Student: What chemical problem does this site on the transcriptional regulator MntR pose?

Tutor: Its helices and loops mix greasy patches with acidic side chains, histidines and exposed backbone, so a binder has to cover nonpolar surface without stranding polar groups. Every structure and outcome here is computed, not measured.

Student: The target is: MGECLFQQLAGGSGSCENERMANPQEKKRLEKTSSKQQPRPFQRTRADHAQETAEDYVEAIADAIAEKGECRGADLARLFGVSHVTITKTVARLASEGLVESEPYRPLRLTTKGEKLASASRRRHEIVEQFLIALGVSPAIAAIDSEGIEHHVSEETLRVFKQYLEGVDNR

The starting minibinder is: SKHLETMEKLMIFLDAVRSGRSPLPRALKIIAAQGYLDKFRLFVREEEEDQAGKGPDAEPDARLARQRSAVRQLEALIEALRRQQ

A model of the two together, with the target as the first chain:
Amino acid sequence: MGECLFQQLAGGSGSCENERMANPQEKKRLEKTSSKQQPRPFQRTRADHAQETAEDYVEAIADAIAEKGECRGADLARLFGVSHVTITKTVARLASEGLVESEPYRPLRLTTKGEKLASASRRRHEIVEQFLIALGVSPAIAAIDSEGIEHHVSEETLRVFKQYLEGVDNR
Amino acid sequence: SKHLETMEKLMIFLDAVRSGRSPLPRALKIIAAQGYLDKFRLFVREEEEDQAGKGPDAEPDARLARQRSAVRQLEALIEALRRQQ
């Protein structure tokens, strides 16, 4: 039922109440989100899952262009470890979403929308990772844990993380 | 490959959670596990599509089997973490 992310963040009994697992700031925020208001705030939709796929691919395309000057379907197949058939289907979906431009025998290009998505995805990863580090998670573990967390934070939560990090930087 | 890198990260994550060495509170363990689960459900879907259209040089189901195992382990972990209330 609906005690997934917010109620679990609000601290089940015990472990979420200590400084490391639910520091004072996190506890206060979690307590506020444990209110029984409807609907459940953390349920993910099919659209959210499709967006996560697109984010990984546009980020990879942007990286390949920056590093190698171009990105071709074969590069993506190698990078992701999937078949060329899968890449062809994926690129068609990205193009239908307005994220990529694909022409036969030409390198892939990101649209302006695709470039914005790639940048946003990279920033979200960095914000979540740095937030975990600021809370005292080691850099190595923060990289691993943020990989799982990053697509499950709302835009509102991400803004709060970013504001917190800006406050740390201003010290 | 990114899929292999994600599998390596998952193995480290699972080991840390199972051994009690994960620094995350239970709620964040669940969030992180759900994120990995969504990724591996996608990987399984992609690999199943590849297997359905595969030519004669197709690798057998070893990669798909590992990805399906990751999904099962994550589902079980999430269920176990939620029941610790």

Each step alters the parent, the best binder so far. In binder helix 2, Y36 hydrogen-bonds to target I144's backbone and rests on E147 and G148. What's Y36F likely to do to binding?

Tutor: Likely diminish it. Phenylalanine keeps the packing, but the hydrogen bond disappears and the binder shifts, suggesting that the hydroxyl helps position it.

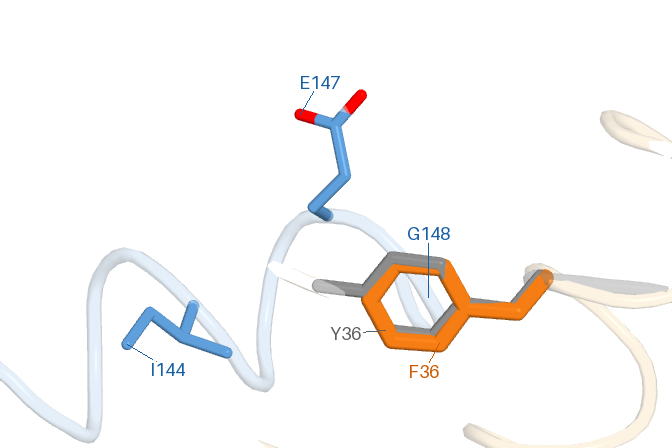
Y36F by target I144, E147 and G148, with the old side chain gray, the new orange and target residues blue. These views use one predicted model apiece and draw its polar contacts as dashes; only those that persist from model to model count as bonds in the text.

Student: Loop residue L24 touches target D145, A32 in helix 2 meets G148 and I149, and R63 in helix 3 bonds to G81's backbone. Does L24M, A32N, R63Y improve on the parent?

Tutor: No, predicted binding declines sharply, and no reliable placement emerges. Asparagine may suit that snug, nonpolar spot poorly, but any swap could be responsible.

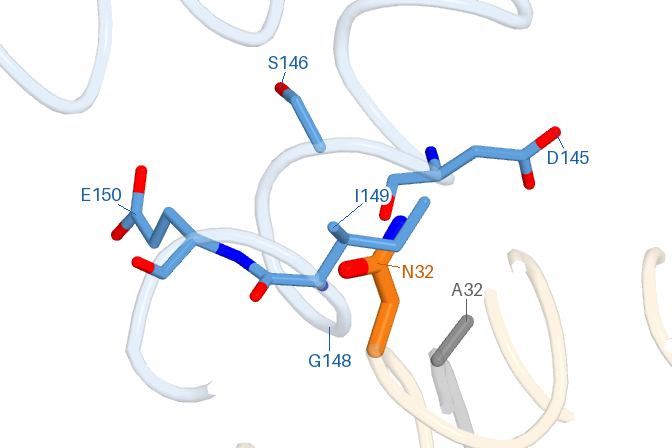
A32N overlaid on the parent's pose, near target G148 and I149.

Student: Is binding lost with S1E, T6K, D38N? S1 skims the target around L79, T6 skims E147, and D38 hydrogen-bonds to H49 and H152.

Tutor: Yes, it is predicted to decline. N38 loses those bonds, and K6 forms a salt bridge with target E147 while binder K39 loses its own. The lysines may compete, though no swap is isolated.

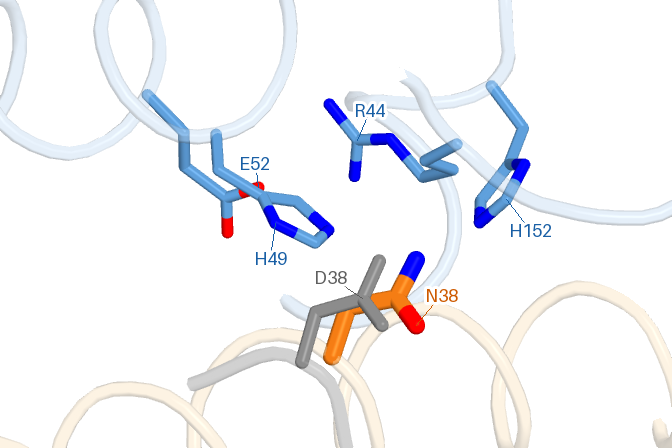
D38N among target R44, H49, E52 and H152.

Student: Further along helix 2, D50 hydrogen-bonds to target S83 and T86. What should changing it alongside A32 and D38, as A32I, D38A, D50Q, do?

Tutor: Likely weaken binding greatly, with no dependable pose. Crowding at 32 and lost polar contacts are both plausible causes.

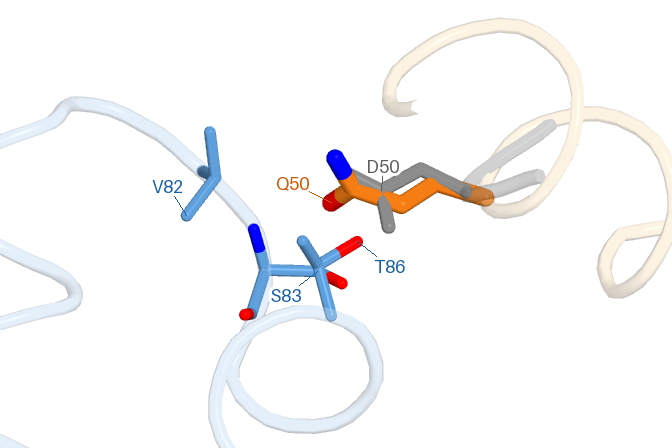
D50Q overlaid on the parent's pose, beside target V82, S83 and T86.

Student: Does K2F, G35Q, D50S beat the parent? Besides D50's bonds, K2 pairs backbones with target L79, and G35 grazes G148 and H152.

Tutor: No, modelled binding falls steeply. Q35 gains a hydrogen bond to target R44, but F2 disengages and S50 merely touches V85. The losses apparently outweigh the gain.

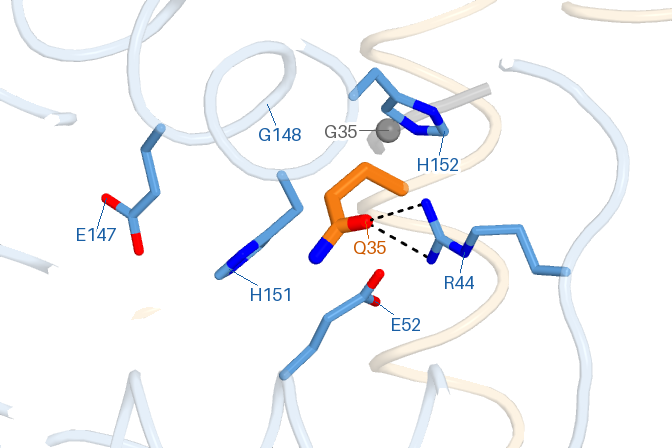
G35Q near target R44, G148 and H151.

Student: K39, in helix 2, forms salt bridges with target D56 and E147. Is binding lost with K39N?

Tutor: No, a gain is predicted, and this becomes the parent. N39 hardly reaches D56, but the binder resettles: E5 meets target R78 and L79, and T6 replaces K2 in pairing with L79's backbone. That rearrangement may explain the gain.

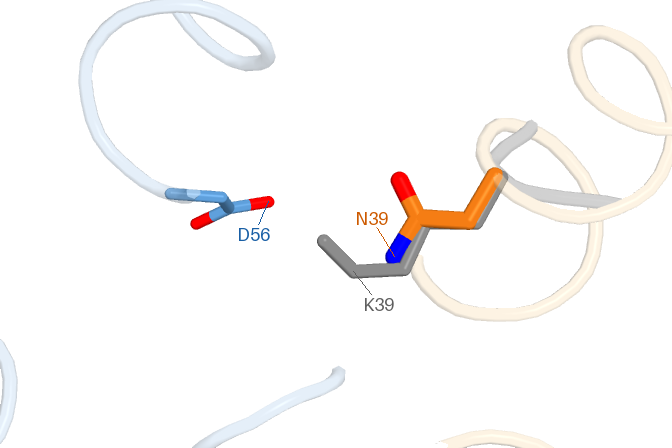
K39N beside target D56, with the old binder overlaid on the new pose.

Student: Loop residue P23 leans on target V137. What's P23M likely to do?

Tutor: Likely reduce binding severely, leaving no trustworthy pose. Proline's rigid ring may hold this loop in shape, which flexible methionine cannot.

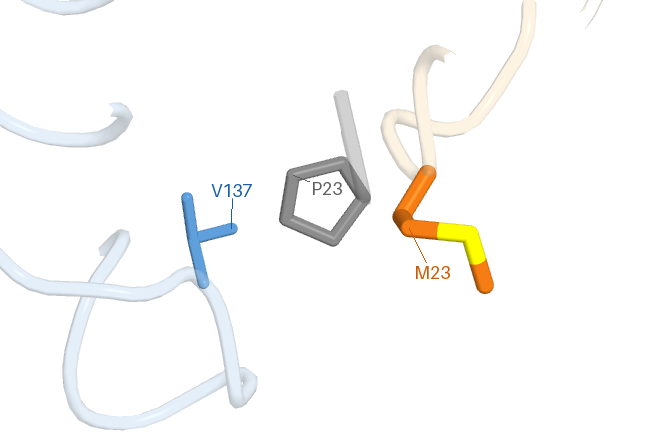
P23M near target V137.

Student: In helix 2, I31 sits against target I149 and H152. Is I31L an improvement?

Tutor: No, predicted binding is far poorer. Leucine touches the same residues, yet the binder docks differently. The contacts don't explain it, though isoleucine's branching near the backbone may matter.

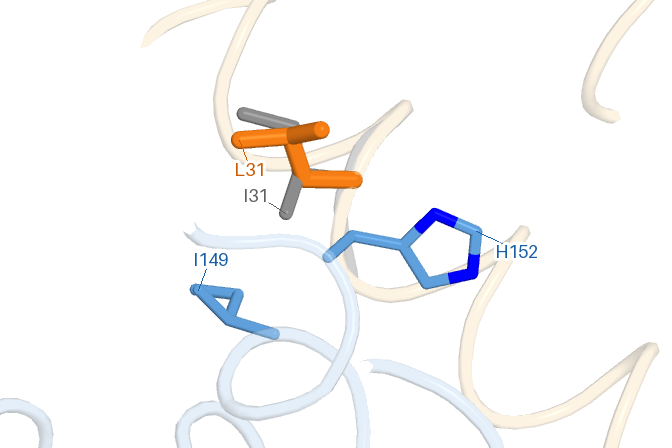
I31L by target I149 and H152, with the old binder overlaid on the new pose.

Student: Q67, in helix 3, now hydrogen-bonds to target G81's backbone. Does Q67N cost binding?

Tutor: Yes, heavily, in the prediction. Asparagine makes no lasting contact, probably because its amide sits on too short a chain.

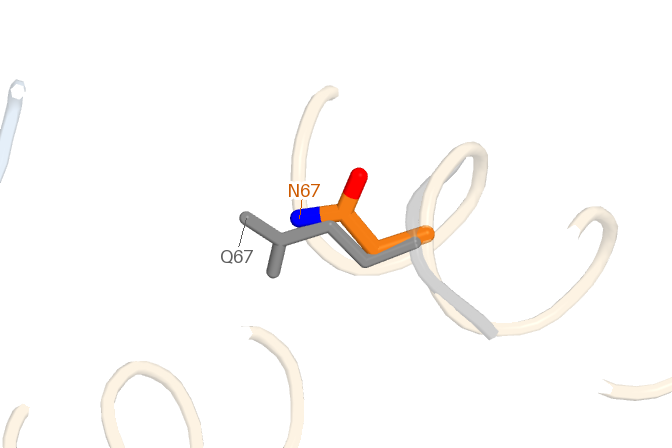
Q67N, with the old binder overlaid on the new pose and no target residue close enough to draw.

Student: Nearby R63 lies along target G81, V82 and S83. What would R63L do?

Tutor: Likely diminish binding greatly. Leucine loses touch and the docking changes, suggesting that this polar loop needs arginine's reach.

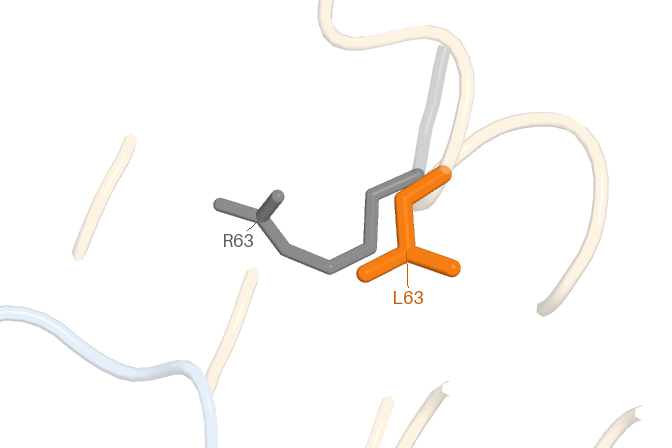
R63L, with the old binder overlaid on the new pose and no target residue within drawing range.

Student: H3 brushes target E67, L42 rests on T53, and D50 now bridges to K89 as well as bonding to S83 and T86. Does H3I, L42A, D50V improve things?

Tutor: No, computed binding drops sharply, without a credible pose. Valine cannot make aspartate's polar bonds, although the other swaps may contribute.

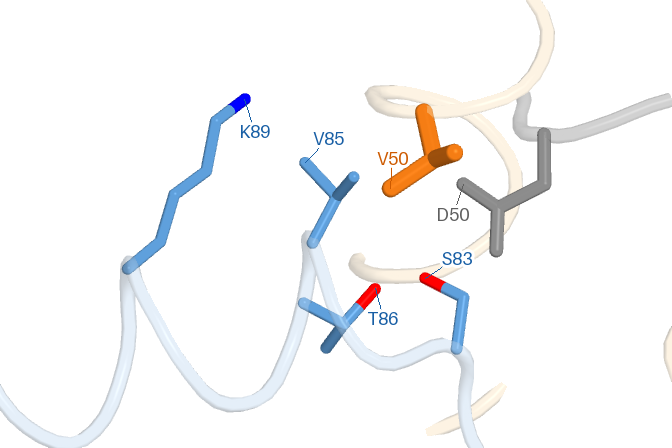
D50V among target S83, V85, T86 and K89.

Student: Back to Q67 and its bond to target G81. Is binding lost with Q67M?

Tutor: Yes, a large decline is predicted. M67 makes no stable contact, and binder T6 loses its pairing with target L79. Taken with Q67N, this suggests that both length and amide matter.

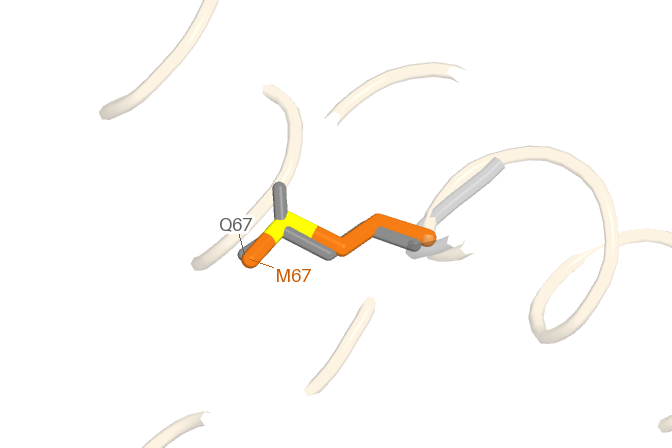
Q67M, with the old binder overlaid on the new pose and no target residue near enough to show.

Student: E5 touches target R78 and L79; D38 now bridges to R44 and bonds to H152; P60, in helix 3, has no regular partner. What might E5T, D38T, P60A do?

Tutor: Likely enhance binding, so all three carry forward. T5 keeps the same partners, T38 only skims the target, and A60 stays clear. Removing acids near an acidic surface, or proline from a helix, could help, but the contacts don't settle it.

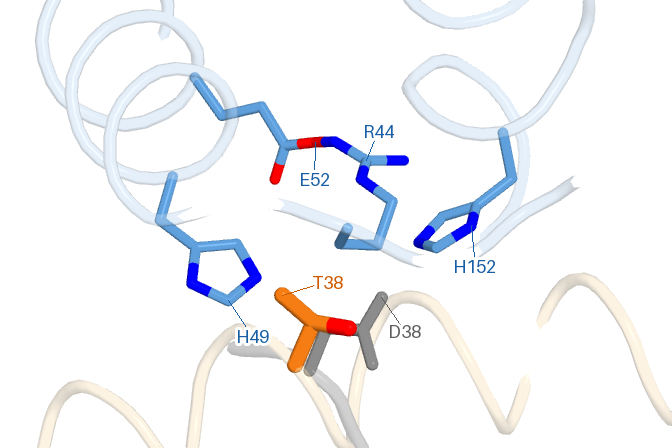
D38T among target R44, H49, E52 and H152.

Student: Does A32V, G35H, D57E surpass this parent? A32 still meets target G148 and I149, G35 grazes G148, and loop residue D57 has no consistent contact.

Tutor: No, predicted binding is much weaker. V32 additionally touches target D145, H35 presses on E147 and G148, and E57 stays away. Binder Y36 loses G148, so added bulk may pry the helices apart.

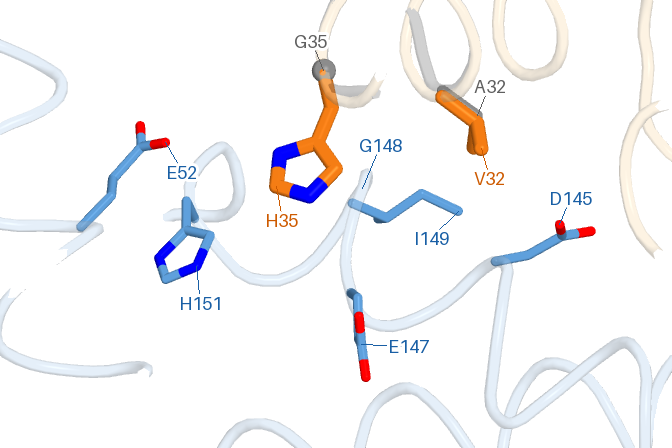
A32V and G35H near target D145, E147, G148 and I149, with the old binder overlaid on the new pose.

Student: K9, in helix 1, packs against target I144 and bridges to E147; L28 skirts L132; D50 holds S83, T86 and K89. Is binding lost with K9A, L28M, D50Y?

Tutor: Yes, the modelled loss is large. M28 reaches target F131 and L132, but A9 only grazes I144 and Y50 retains just V85. Greasy contact seemingly cannot replace the vanished salt bridges and hydrogen bonds.

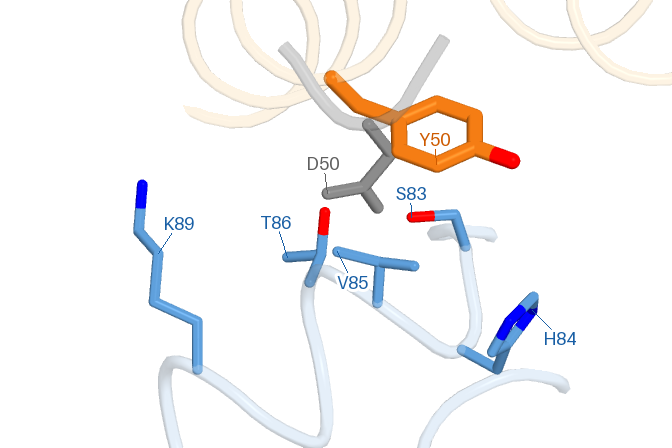
D50Y near target S83, V85, T86 and K89.

Student: N39 still hardly reaches target D56. What's the reversal, N39K, likely to do?

Tutor: Likely enhance binding, and it is kept. Lysine bridges to target E52, D56 and E147. Since removing it helped earlier, context seems decisive: perhaps, with binder D38 gone and the pose altered, it fits this acidic cluster better.

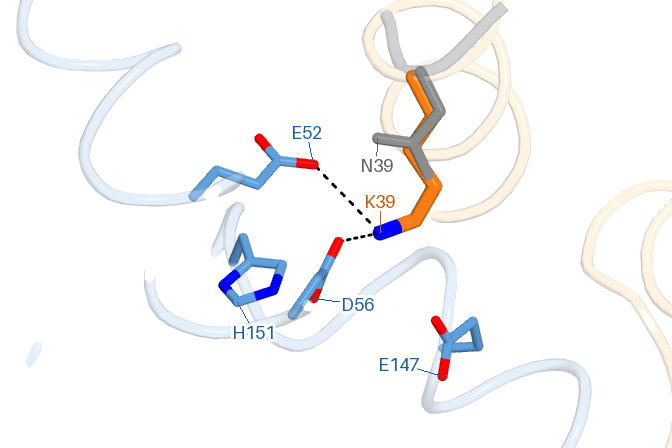
N39K facing target E52, D56 and E147.

Student: Which design comes out best?

Tutor: That one, predicted to bind far better than the start, with a confidently modelled interface. Its net changes are E5T, D38T and P60A: SKHLTTMEKLMIFLDAVRSGRSPLPRALKIIAAQGYLTKFRLFVREEEEDQAGKGPDAEADARLARQRSAVRQLEALIEALRRQQ

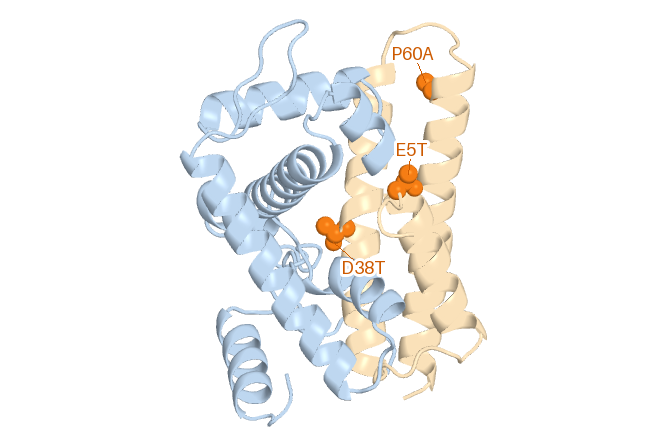
The final complex, target pale blue and binder pale orange, with side chains changed from the start as orange spheres.

Student: So what does this target want?

Tutor: Along target I144 to I149, the predictions favor close fit: tyrosine at binder 36 for its hydroxyl, isoleucine at 31, and probably small residues at 32 and 35, with proline at 23 against V137. The target's acids suit lysine at 39, depending on the surroundings, and probably at 9, with neutral threonine at 38.

Around target L79 to K89, they favor backbone pairing from T6, long polar side chains at 63 and 67, and aspartate at 50, although 50 never changes alone. They argue against adding bulk opposite target G148, shortening the side chains that reach G81's loop, or trading well-placed hydrogen bonds for grease.